The surface covered by this binder was mostly helical, with histidines and hydrophobic side chains in one area and a run of acidic residues in another. It belonged to a putative nuclease with a TOPRIM domain from Armatimonas, and the sequence used may be just one domain of that protein.

Target: MNATQTRRFQDLHLRHVQGEVLSADDFAFYQTTLAELDAQELSEVRAHQGGVELRIQELEAELSRLQERGSQLREQLSQLRQAPQVHTA

Starting minibinder, 90 residues: MDVMEFEREMVKEAKKAGVMSDEDIKKYAALDLGAVRAMRRLFRIALAGMLSEEMKKDIEKEKDPEVKEFKKKMLVGFILLMEKLIKEAQ

Every structure and outcome here came from computation, and none was measured in an assay.

In the starting model, binder helices 1 and 2 lay against target H13, L14, H16 and V17, while arginines on helix 3 faced target D38, E41 and E44. Each variant was made from the best design so far, the incumbent, and compared with it. Substituted positions always refer to the binder.

## Variant 1

The substitutions were Y to K at position 28, R to N at position 41 and Q to S at position 90. Binder Y28 had rested against target H13, R41 had formed a salt bridge with target E41, and Q90 had no steady partner.

Predicted affinity was far lower than the incumbent's, and no reliable pose emerged. Asparagine is short and neutral, so losing the salt bridge may have mattered, as may losing the aromatic ring.

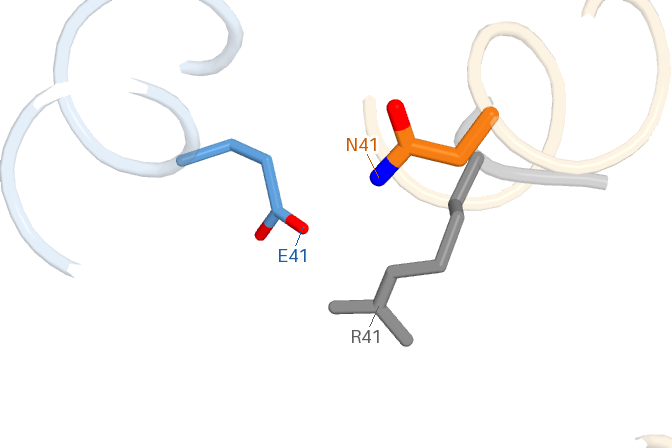
R to N at position 41 is overlaid on the earlier pose near target E41, with the old side chain gray, the new one orange and the target blue. Dashes in these pictures mark polar contacts in a single prediction; the discussion ignores those that don't recur across predictions.

## Variant 2

This variant combined R to K at position 37, R to L at position 41 and A to E at position 89. On helix 3, R37 had paired with target E41 and E44, and R41 with target E41. Binder A89 made no lasting contact.

The modelled complex was less stable, and its geometry was uncertain. Lysine keeps its charge but leucine has none, which plausibly left the target's glutamates less well matched.

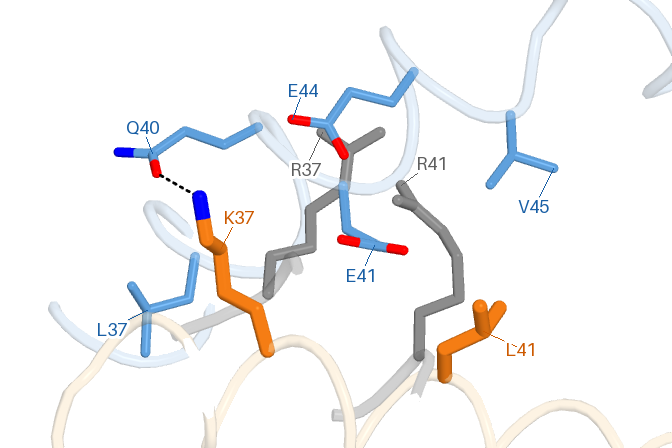
R to K at position 37 and R to L at position 41 appear with target L37, Q40, E41, E44 and V45.

## Variant 3

Next came E to Q at position 7, Y to F at position 28 and L to F at position 42. Binder E7, on helix 1, had hydrogen-bonded to target H13, which Y28 also touched. Binder L42 had no regular partner.

Together they appeared to compromise predicted binding severely, leaving no dependable pose. Glutamine can still hydrogen-bond, so the carboxylate's charge may have been important, although the missing tyrosine hydroxyl or the bulkier residue 42 could also be responsible.

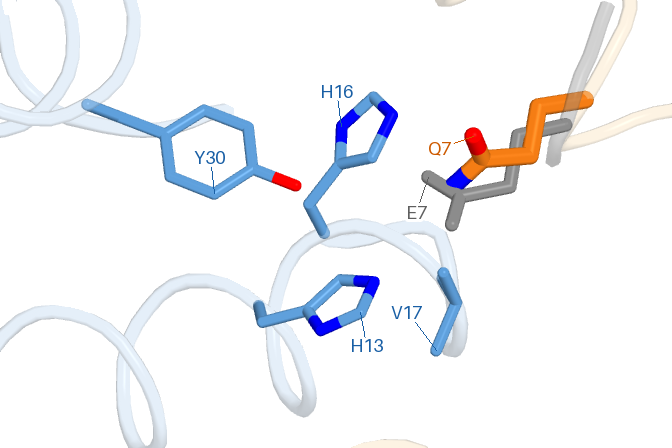
E to Q at position 7 is overlaid on the earlier pose beside target H13, H16, V17 and Y30.

## Variant 4

R to L at position 37 came with A to S at position 48 and Q to E at position 90. Binder R37 had bridged target E41 and E44, A48 had touched target L66, and Q90 had no steady contact.

Per the model, this set probably lowered affinity. The binder could not be placed reliably, but putting a hydrocarbon where a cation had met glutamates was a likely cost.

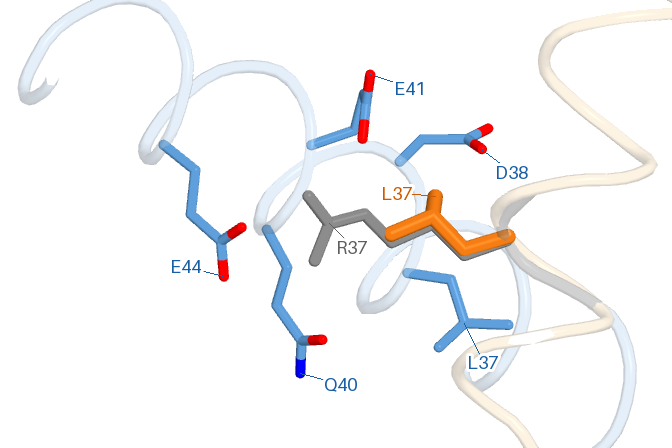
R to L at position 37 is overlaid on the earlier pose near target Q40, E41 and E44.

## Variant 5

Helix 2 received I to V at position 25 and K to R at position 27. Binder I25 had only grazed target L14 and V17, and K27 had no consistent partner.

Calculations indicated that the pair was roughly neutral toward complex formation, so the incumbent stayed. The pose shifted, yet V25 grazed the same residues and R27 found no partner, as might be expected of conservative changes at the margin.

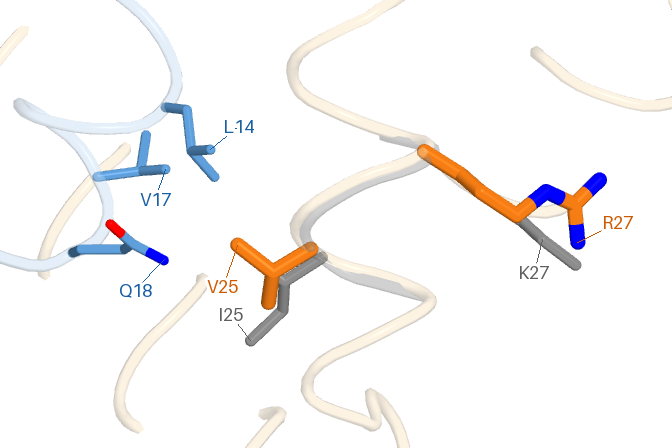
I to V at position 25 and K to R at position 27 appear with target L14, V17 and Q18.

## Variant 6

The changes were L to V at position 31, R to E at position 44 and E to Q at position 88. Binder loop residue L31 had made a backbone hydrogen bond with target Q10, R44 had paired with target D38, and E88 had no stable contact.

This form was predicted to grip the target far less tightly and had no trustworthy pose. Reversing the charge next to target D38 probably turned attraction into repulsion.

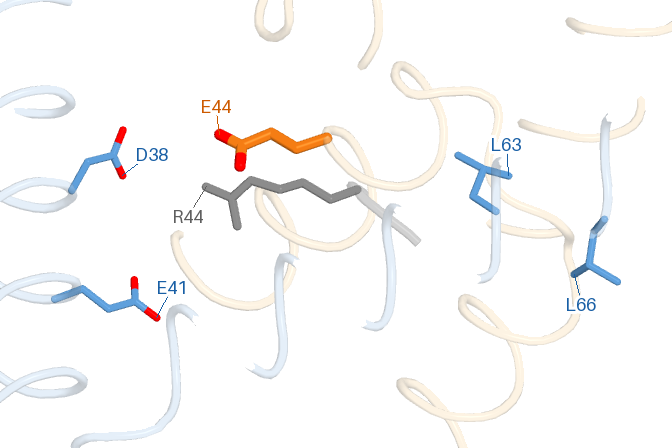
R to E at position 44 is shown with target D38, E41, L63 and L66.

## Variant 7

R to L at position 8 was paired with L to T at position 33. Binder R8 had hydrogen-bonded to target H16, including its backbone, and leaned on target V17 and G19. Binder L33 had covered target M1 and F9.

Computed affinity was lower, with the binding mode unresolved. A leucine side chain cannot make those hydrogen bonds, and threonine offers less hydrophobic surface, so either could have contributed.

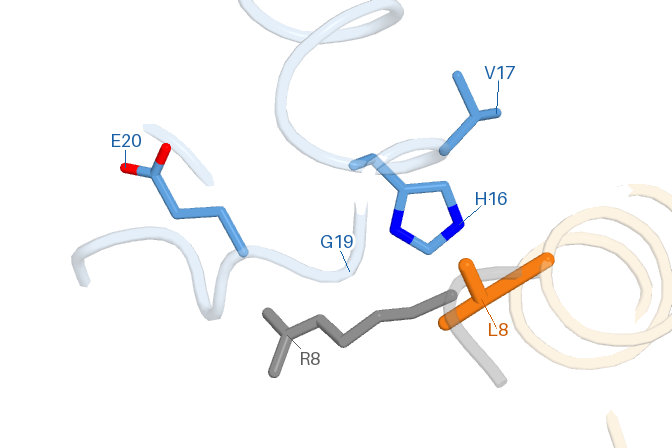
R to L at position 8 is shown with target H16, V17, G19 and E20.

## Variant 8

This variant carried R to K at position 8, Y to I at position 28 and E to H at position 88. Binder R8 and Y28 had engaged target H16 and H13 respectively, while E88 had no steady partner.

The complex was predicted to be less stable, and no clear pose was found. Possibly lysine could not reproduce arginine's hydrogen bonding, or branched isoleucine suited the histidine less well than a flat ring.

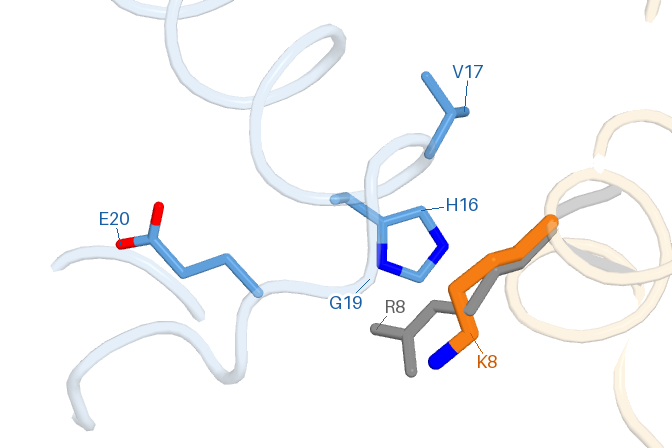
R to K at position 8 is overlaid on the earlier pose near target H16, V17, G19 and E20.

## Variant 9

E to R at position 7 accompanied I to L at position 25. Binder E7 had bonded to target H13 and touched target V17, while I25 had brushed target L14 and V17.

Modelled binding appeared badly compromised, with no settled placement. A long cationic donor in place of a hydrogen-bond acceptor seemed the likelier cause, though it was not tested alone.

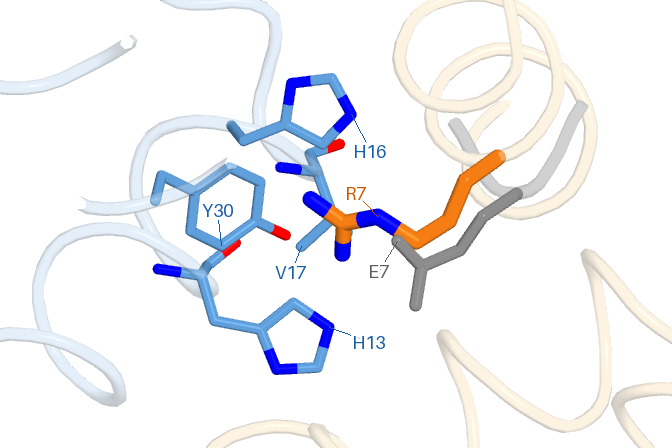
E to R at position 7 is overlaid on the earlier pose beside target H13, H16, V17 and Y30.

## Variant 10

The substitutions were I to V at position 25, L to D at position 51 and S to T at position 52. Binder I25 had lightly touched target L14 and V17. Neither L51, in a loop, nor S52, starting helix 4, had a lasting target contact.

Per the model, the trio probably boosted affinity greatly, and it became the incumbent. The pose shifted and binder R44 lost its packing against target D38, while V25 still only grazed the target and D51 and T52 had no steady partners.

These contacts did not explain the gain. Since V25 had been part of a neutral pair in variant 5, an effect at the junction of the loop and helix 4 was one possibility.

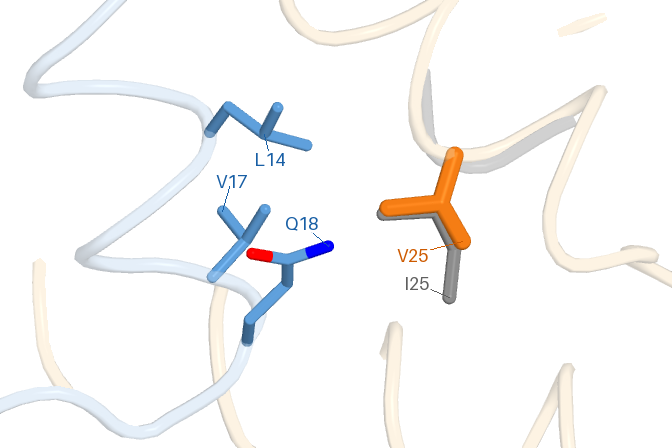
I to V at position 25 is shown with target L14, V17 and Q18.

## Variant 11

The new incumbent received K to R at position 27 and I to P at position 79, in helices 2 and 5. Neither old residue had consistently touched the target.

Calculations indicated that the pair favored complex formation, and both substitutions were carried forward. Neither new residue gained a steady partner, but binder A29 acquired a backbone hydrogen bond with target H13. Proline tends to disrupt helices and might have adjusted the fold, though the contacts showed no direct cause.

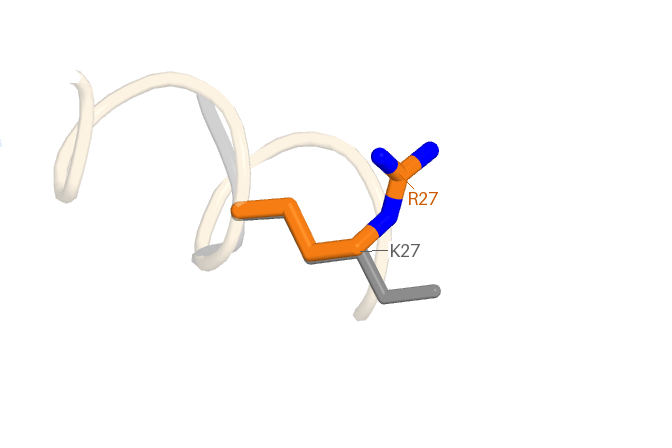
K to R at position 27 is shown with no target residue near enough to draw.

## Variant 12

A to V at position 30 joined R to K at position 37 and R to H at position 40. Binder A30 had a backbone hydrogen bond with target Q10, R37 had bridged target E41 and E44, and R40 had lain against target L34 while pairing with target D38.

This form was expected to hold the target much less tightly, and its pose was undetermined. Histidine is shorter than arginine and mostly neutral, so it probably served the aspartate poorly. Lysine at position 37 had also featured in an earlier loss.

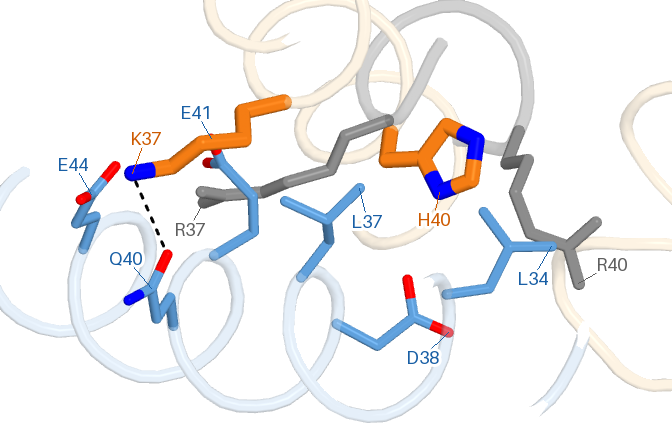
R to K at position 37 and R to H at position 40 appear with target L34, D38, E41 and E44.

## Variant 13

Here the changes were A to R at position 38, on helix 3, and M to G at position 50, in the following loop. Neither site had a regular target contact.

Predicted affinity was similar, and the incumbent was kept. Binder R37 gained contact with target L37, but the new residues remained unengaged. Extra positive charge apparently added little without a partner.

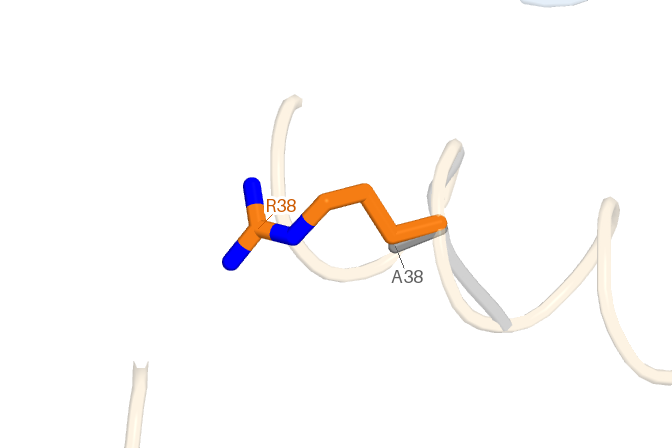
A to R at position 38 is shown with no target residue within drawing range.

## Variant 14

E to A at position 7 was combined with R to M at position 40. Binder E7 had hydrogen-bonded to target H13, and R40 had met target L34 and D38.

The computed complex was far less stable and lacked a credible pose. Methionine can mimic arginine's hydrophobic stem but not its charge, and alanine has no polar side chain, so both polar links were presumably lost.

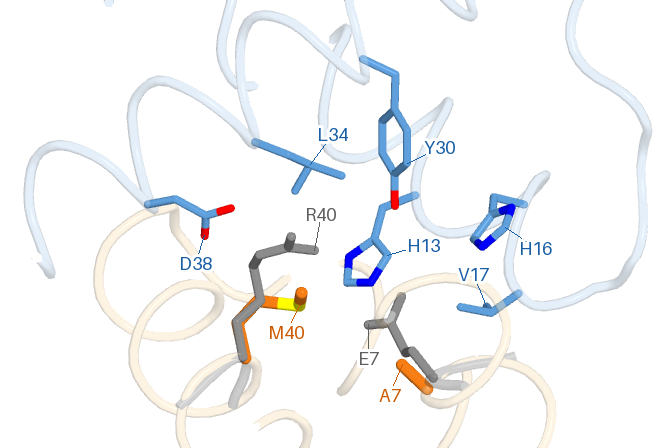
R to M at position 40 and E to A at position 7 are overlaid on the earlier pose near target H13, V17, L34 and D38.

## Variant 15

This set comprised V to D at position 11, A to K at position 30 and R to Q at position 44. Binder V11 had sat against target V17, A30 had bonded to target Q10, and R44 now bridged target D38 and E41.

Predicted binding appeared to suffer greatly, and new contacts could not be assigned. Likely costs included a carboxylate beside a hydrophobic valine and a neutral amide facing acids.

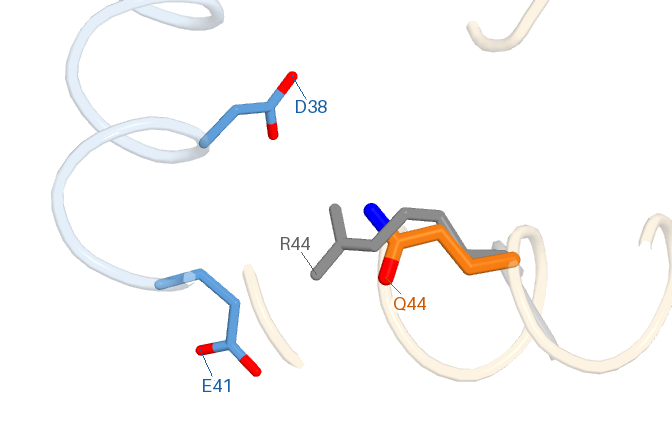
R to Q at position 44 is overlaid on the earlier pose beside target D38 and E41.

## Variant 16

M to Q at position 4 came with R to N at position 37. Binder M4 had nestled among target H16, F27, Y30 and L34, and R37 had paired with target E41 and E44.

Per the model, affinity probably fell sharply. Binder Q4 kept target H16 and L34 and hydrogen-bonded to target Q31, but lost target F27 and Y30. Binder N37 merely brushed target L37, and A29 lost its bond to target H13. The new hydrogen bond apparently could not repay the lost packing and salt bridges.

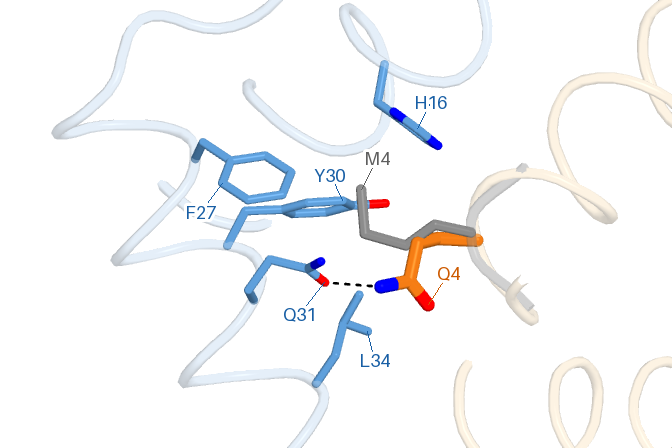
M to Q at position 4 is shown with target H16, F27, Y30, Q31 and L34.

## Variant 17

Y to Q at position 28 was paired with R to K at position 40. Binder Y28 had rested on target H13, and R40 had engaged target L34 and D38.

The predicted grip was far weaker, with no convincing pose. Because lysine preserved the charge, the loss suggested a role for the aromatic ring, arginine's reach and shape, or both.

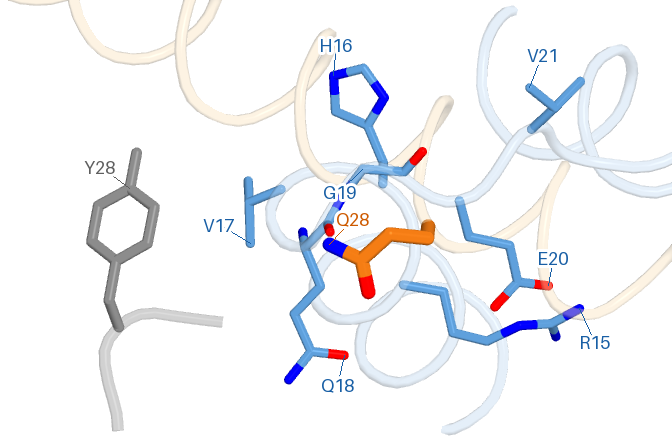
Y to Q at position 28 is overlaid on the earlier pose, with target residues R15 through V21 drawn.

## Variant 18

The substitutions were V to T at position 25, A to T at position 29 and R to I at position 44. Binder V25 had skimmed target L14 and V17, A29 had fitted against target H13 and L14, and R44 had bridged target D38 and E41.

Modelled affinity was far lower. Binder T25 kept its light contacts, and T29 kept its packing but lost the backbone bond to target H13. Binder I44 touched target D38, L42 and V45 without any salt bridge. Elsewhere, binder E7 gained packing against target H13 and binder R41 paired with target E44, seemingly too little to offset the lost polar links.

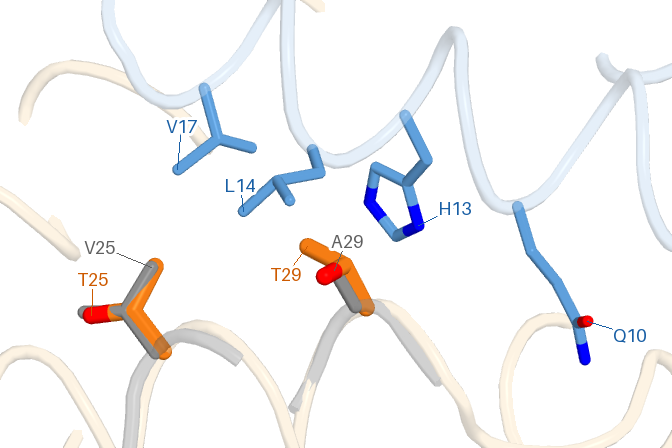
A to T at position 29 and V to T at position 25 appear with target Q10, H13, L14 and V17, with the old binder overlaid on the new pose.

## What the predictions favored

The best design overall was variant 11, predicted to bind far better than the start, with a confidently modelled interface. It carried V25, D51 and T52 from variant 10, plus R27 and P79.

Final sequence: MDVMEFEREMVKEAKKAGVMSDEDVKRYAALDLGAVRAMRRLFRIALAGMDTEEMKKDIEKEKDPEVKEFKKKMLVGFPLLMEKLIKEAQ

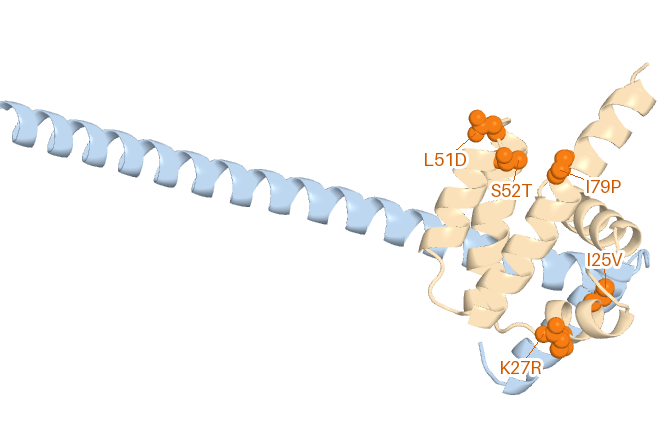
The whole final complex is shown with the target pale blue, the binder pale orange and side chains that differ from the start as orange spheres.

Both gains came from positions with little or no target contact. Substitutions were always made in groups, so preferences at single positions remained inferences.

Against target D38, E41 and E44, the predictions favored arginines at binder positions 37, 40, 41 and 44. Around target H13, H16 and V17, they favored glutamate at 7, arginine at 8, hydrophobic valine at 11, tyrosine at 28 and a small alanine at 29. Methionine at 4 suited target F27 and Y30, hydrophobic residues at 33 and 36 covered target F9, and positions 30 and 31 made backbone hydrogen bonds with target Q10.

The changes to avoid, by these predictions, were neutralizing or reversing the interface charges and putting polar groups on its hydrophobic contacts. Even variants with conservative replacements there, such as lysine for arginine, fared worse, so the favored course was to preserve those contacts and vary the positions outside them.